The target was a bacterial type II toxin-antitoxin system RelE/ParE family toxin.

Target sequence: MDFEIEKKELIELYTTGKSKRLPPGIAYKFVDRIERIKASKTIDDLRNPPSMNFEKMQGHDNTFSIRLNQQYRLIFIVEFADKEMKTGKVYVKEIWDHGKKY

Starting minibinder sequence: SGALYRRAAREFRRRLREAGIPPDAVRDFMRELPERFRAFMDEVRNDPDDDDHDHDHDDHDHGGGEDDRIARMFVRGAFTIAREVYRRRNAQ

Structure prediction before any mutation:
Amino acid sequence: MDFEIEKKELIELYTTGKSKRLPPGIAYKFVDRIERIKASKTIDDLRNPPSMNFEKMQGHDNTFSIRLNQQYRLIFIVEFADKEMKTGKVYVKEIWDHGKKY
Amino acid sequence: SGALYRRAAREFRRRLREAGIPPDAVRDFMRELPERFRAFMDEVRNDPDDDDHDHDHDDHDHGGGEDDRIARMFVRGAFTIAREVYRRRNAQ
């Protein structure tokens, strides 16, 4: 699927592998997830592997998350091009500090 | 960890050359690679619940499957970043 990264912090992370806020190793997880989005044909392709923990975010239109590690998730929006809501353009929104311990 | 790094470094260099990146730029990227690898391995240690590596504990591979998975993830990320850095630096 086509994608776009609009947030300056994430553009810098993708293009240099560095971030002021994020641990330096997170870049490799982020790039891996971007490459998986890029290679996907439909949003269902992002359900694998299960360790990505692909989720639709409740209370947000067409907003999804995938796991980077136990602390961070990648948040993205899909502008769907079909009525079955299977494919479209991905807008990479942010890396969210989930702090998840569950 | 030395063997894992050497495997990753060999594959990384190969992919850079295959992508047409000139030898002097390859040399510069290879100089930075140890620091990037340490940062990646710190992330791997801090995320034990990324459990694909635990499923490769069969004795047949002697941990080679998990090392291979880790090396591939690092190389994919490192190559993507290096290619983008090179592209932007030479997009005059």

All structures and outcomes described here were computed, so each verdict reflects a predicted interface and not a measured affinity.

The first candidate, G77L+T80V, was predicted to improve binding and became the parent sequence. In binder helix 3, G77 had only grazed target Y28 and V31, whereas leucine packed against Y28 and D32. Binder V80 kept threonine's contact with target V31 and added E35. More nonpolar surface against this target helix probably helped, although neither substitution was tested alone.

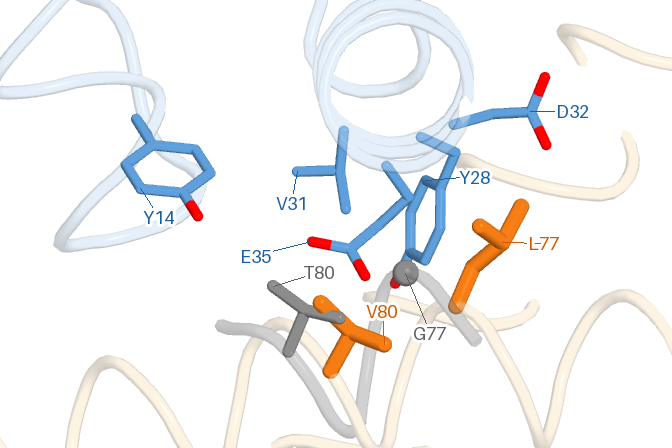
G77L+T80V near target Y28, V31, D32 and E35, with old side chains in gray, new ones in orange and target residues in blue. Throughout, dashed lines are the polar contacts of just the one model drawn; only those that persist from model to model count as bonds in the text.

F74V+L77M+I81S, all in helix 3, was predicted to impair binding severely. The three parent residues had all rested on target Y28, with binder L77 also reaching D32 and binder I81 reaching V31. The candidate could not be placed reliably on the target, perhaps because this hydrophobic cluster had been eroded.

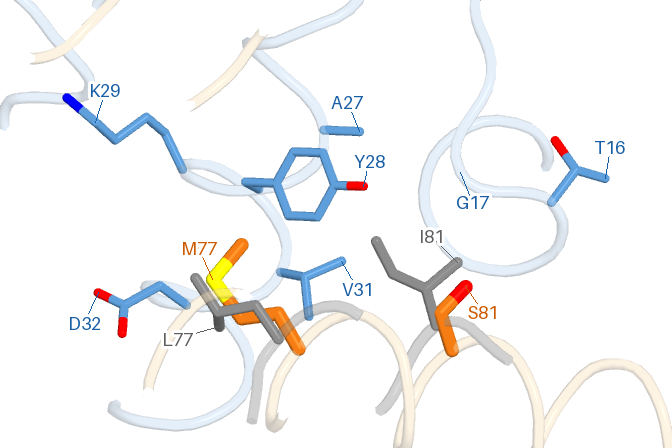
L77M+I81S overlaid on the parent's pose, near target Y28, V31 and D32.

The loop substitution H53E left predicted binding essentially unchanged and was not retained. Histidine had lain against target P49, while glutamate found no lasting partner, suggesting that the contact mattered little.

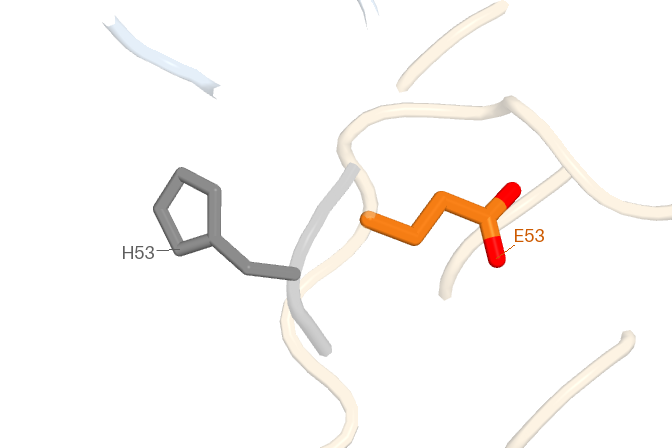
H53E, with the parent overlaid on the new pose and no target residue close enough to draw.

A large impairment of binding was predicted for F40E+E43K+D50N. In helix 2, F40 had contacted target Y28, and binder E43 had met G25, K29 and N69. Binder D50, in the loop, had formed salt bridges with target K29 and R33. No dependable pose emerged; losing an aromatic contact and negative charge near these basic residues could both have contributed.

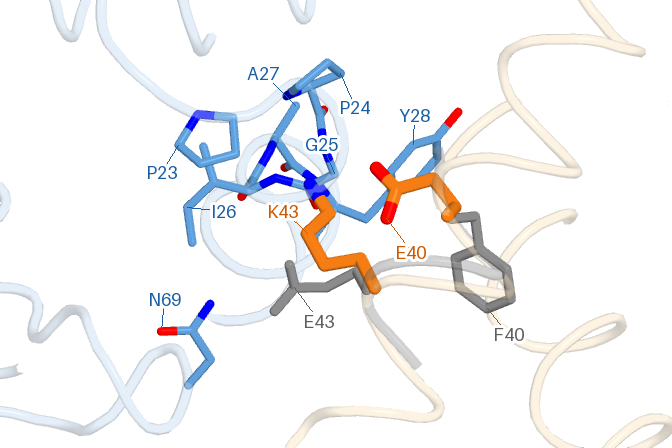
F40E+E43K overlaid on the parent's pose, near target G25, Y28 and N69.

D47Q was predicted to impair binding. This loop aspartate had formed salt bridges with target K29 and R67. Glutamine stayed against target N69 and hydrogen-bonded to the backbone of Q70, but a neutral amide apparently could not replace the charge pairing.

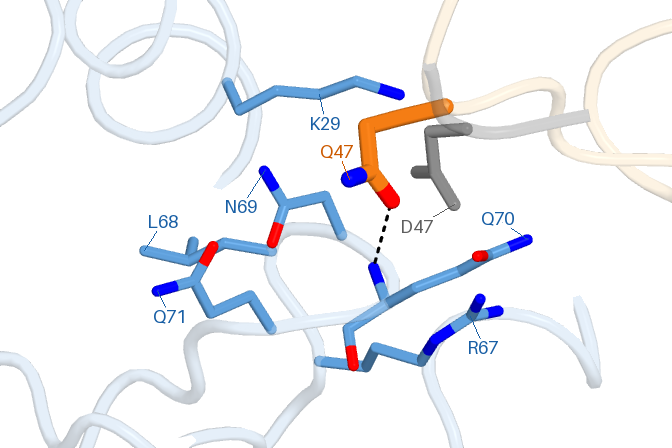
D47Q beside target K29, R67, N69 and Q70.

At the same position, D47L was predicted to impair binding greatly. Leucine could offer neither aspartate's salt bridges nor a side-chain hydrogen bond, which may explain why no reliable pose was found.

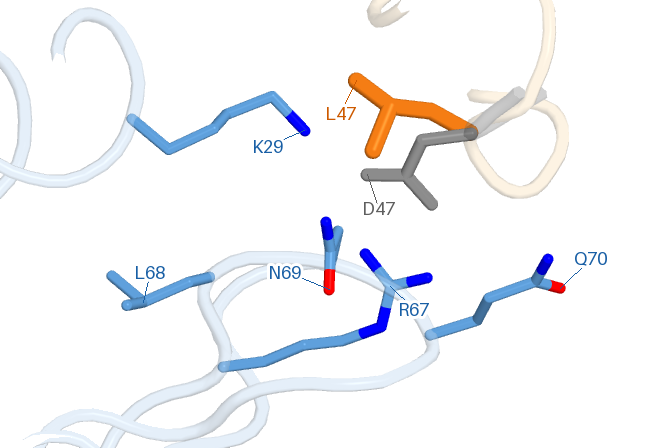
D47L overlaid on the parent's pose, near target K29, R67 and N69.

With E43D in helix 2, predicted binding was severely impaired. Glutamate had packed against target G25, K29 and N69, forming a salt bridge with K29 and a hydrogen bond with N69. Aspartate kept the charge yet gave no trustworthy pose, suggesting that side-chain shape and packing mattered here.

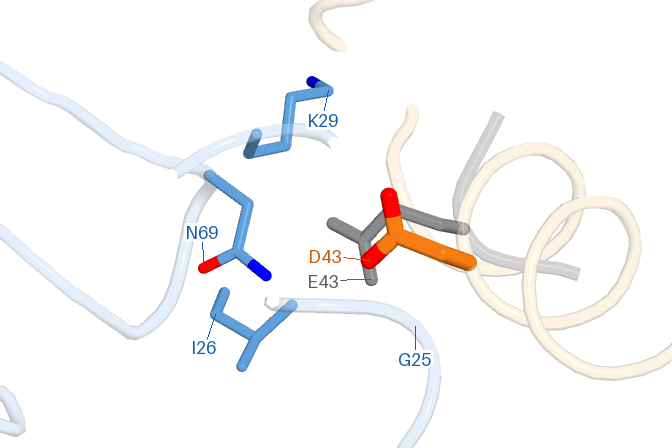
E43D beside target G25, I26, K29 and N69.

V85N, in helix 3, was predicted to improve binding greatly and was carried forward. Valine had rested on target T16. Asparagine lay against target T15 and hydrogen-bonded to its backbone, and the two main chains formed a hydrogen bond as well. A small amide seemed well suited to this accessible stretch of backbone.

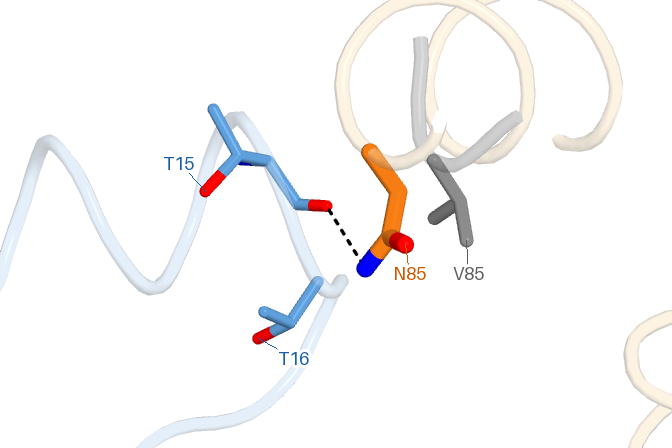
V85N beside target T15 and T16.

Relative to that new parent sequence, E32F+F40L in helix 2 was predicted to impair binding. Binder L40 still contacted target Y28, but phenylalanine at binder position 32 gave up a salt bridge with target K18. The binder loop also lost salt bridges to target K29 and R33 while gaining one to R67, so the cause could not be isolated.

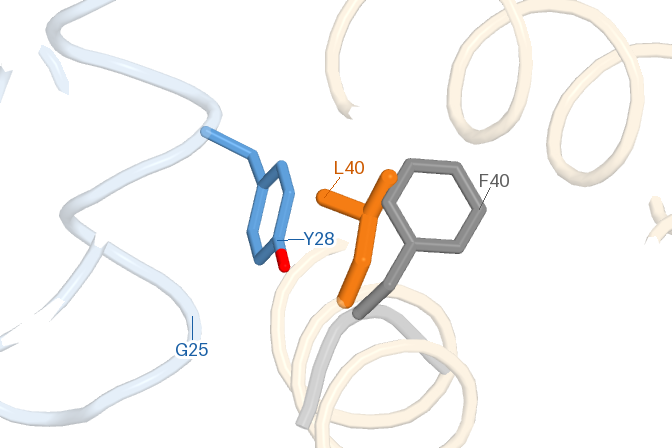
F40L beside target G25 and Y28.

The candidate D50W+F74M was predicted to impair binding too. In the loop, tryptophan exchanged aspartate's salt bridges with target K29 and R33 for packing against Y28 and K29. In helix 3, methionine failed to maintain phenylalanine's contact with target Y28. Either loss might have outweighed the new packing.

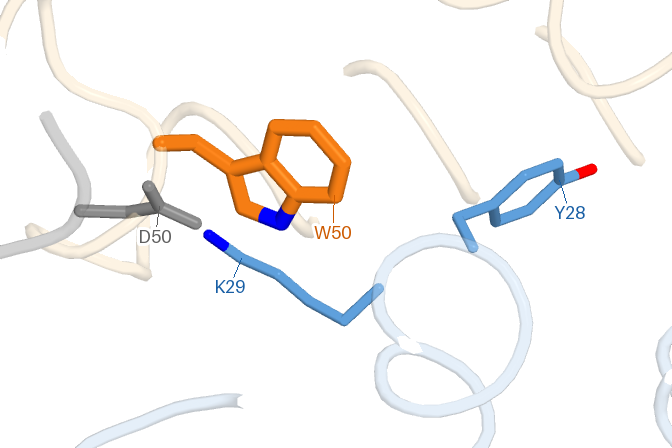
D50W near target Y28 and K29, with the parent overlaid on the new pose.

N85H was predicted to impair binding sharply. Histidine preserved the main-chain hydrogen bond with target T15 and leaned on T16, but lost the side-chain bond to the T15 backbone. That bond, which valine had also lacked, was therefore the likely source of asparagine's advantage.

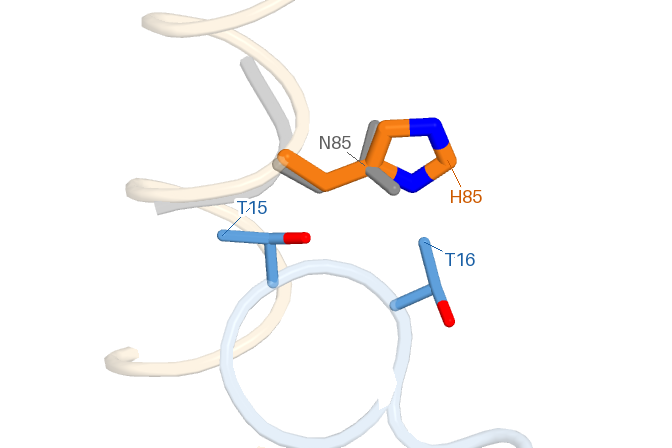
N85H beside target T15 and T16.

For E32N, the prediction was impaired binding. The neutral side chain lost the salt bridge to target K18, and binder D50 lost its pairing with target R33. Both losses had also accompanied E32F+F40L, consistent with a useful role for these charge pairs.

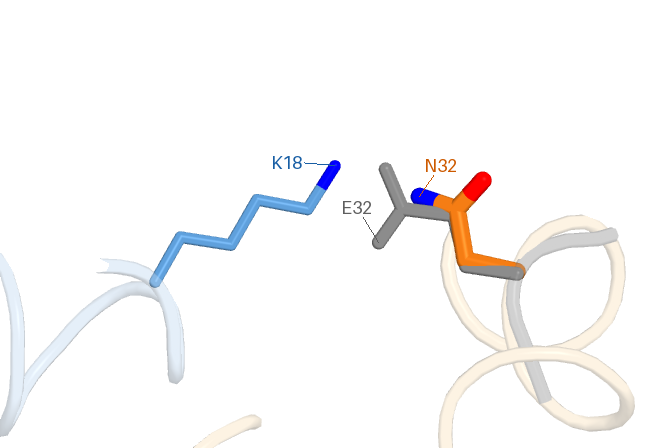
E32N near target K18.

A39M+D47Y+D49N was predicted to impair binding heavily. Methionine in helix 2 touched target P24, as alanine had. In the loop, tyrosine forfeited the salt bridges with target K29 and R67, only brushing K29, and binder N49 lost aspartate's hydrogen bond to target Q70. Removing loop acids was a plausible cause.

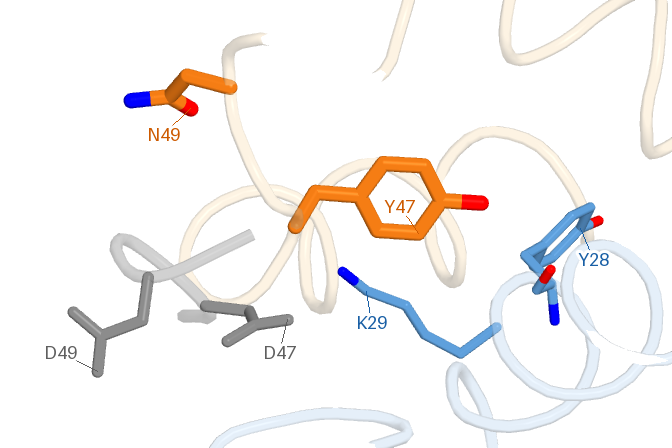
D47Y+D49N near target Y28 and K29, with the parent overlaid on the new pose.

D47S impaired predicted binding. Serine made only glancing contact with target K29 and N69, and a new salt bridge from binder D49 to target R67 apparently did not make up for those lost. Every replacement tried at binder position 47 had removed the charge, and all had fared worse than aspartate.

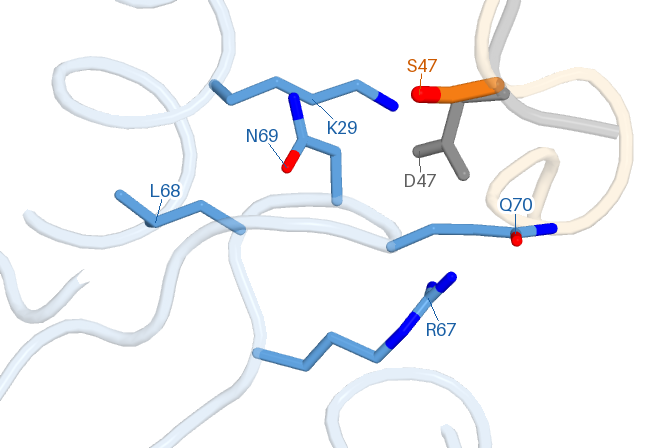
D47S beside target K29, R67 and N69.

E32N+F40Y+E43L, all in helix 2, was predicted to improve binding and became the parent sequence. Binder Y40 stayed on target Y28, while binder L43 traded glutamate's polar bonds for nonpolar packing across target G25, I26 and K29. Binder R36 gained hydrogen bonds to target Y28 and the G17 backbone, and no longer lay near the like-charged K18. Salt bridges from binder positions 32, 47 and 50 to target K18, K29 and R33, respectively, were lost. Since E32N alone had been unfavorable, the gain probably came from F40Y, E43L or the combination.

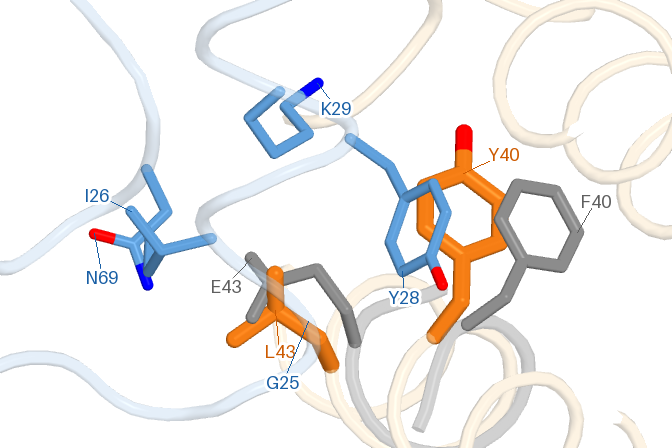
F40Y+E43L beside target G25, I26, Y28 and K29.

L43F+D49Q+D50G was predicted to impair binding greatly. Phenylalanine met the same target residues as leucine. In the loop, however, glutamine reduced a salt bridge with target R67 to a hydrogen bond, and glycine gave up one with K29. Binder R36 also lost its hydrogen bonds to target G17 and Y28, so several effects may have combined.

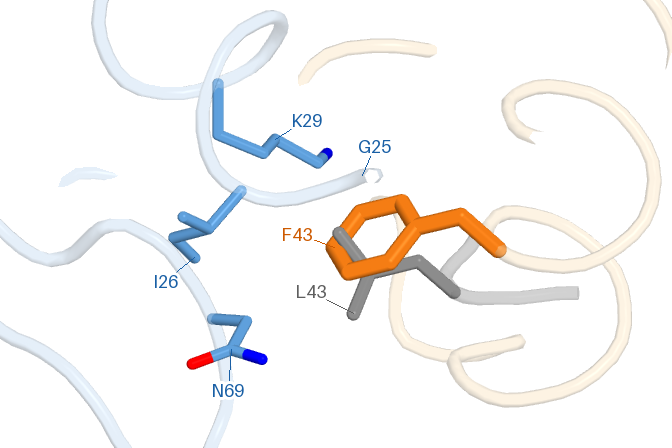
L43F beside target G25, I26, K29 and N69.

The best design carried E32N+F40Y+E43L+G77L+T80V+V85N. Its interface was modelled with confidence, and it was predicted to bind far better than the starting minibinder.

Final sequence: SGALYRRAAREFRRRLREAGIPPDAVRDFMRNLPERFRAYMDLVRNDPDDDDHDHDHDDHDHGGGEDDRIARMFVRLAFVIARENYRRRNAQ

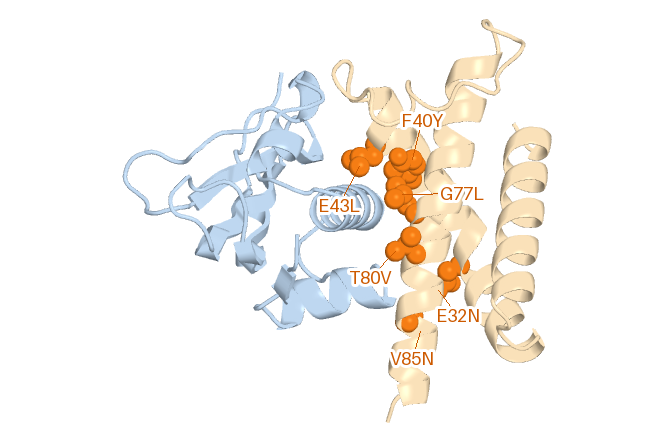
The final complex, with the target in pale blue, the binder in pale orange and side chains that differ from the start as orange spheres.

Overall, the predictions favored a binder that covered target Y28 and V31 with aromatic side chains at positions 40 and 74 and aliphatic ones at 77, 80 and 81. Beside them, binder L43 lay across target G25, I26 and K29, and binder R36 supplied hydrogen bonds. These packing preferences came mostly from combined substitutions. Single substitutions gave clearer support for asparagine at binder position 85, bonded to the backbone of target T15, and aspartate at 47, paired with target R67. Binder D49, D50 and D52 completed an acidic loop facing target K29, R33 and R67. The predictions argued against neutralizing those loop acids that were tested, thinning the hydrophobic cover of target Y28, or placing aspartate at binder position 43 or histidine at 85.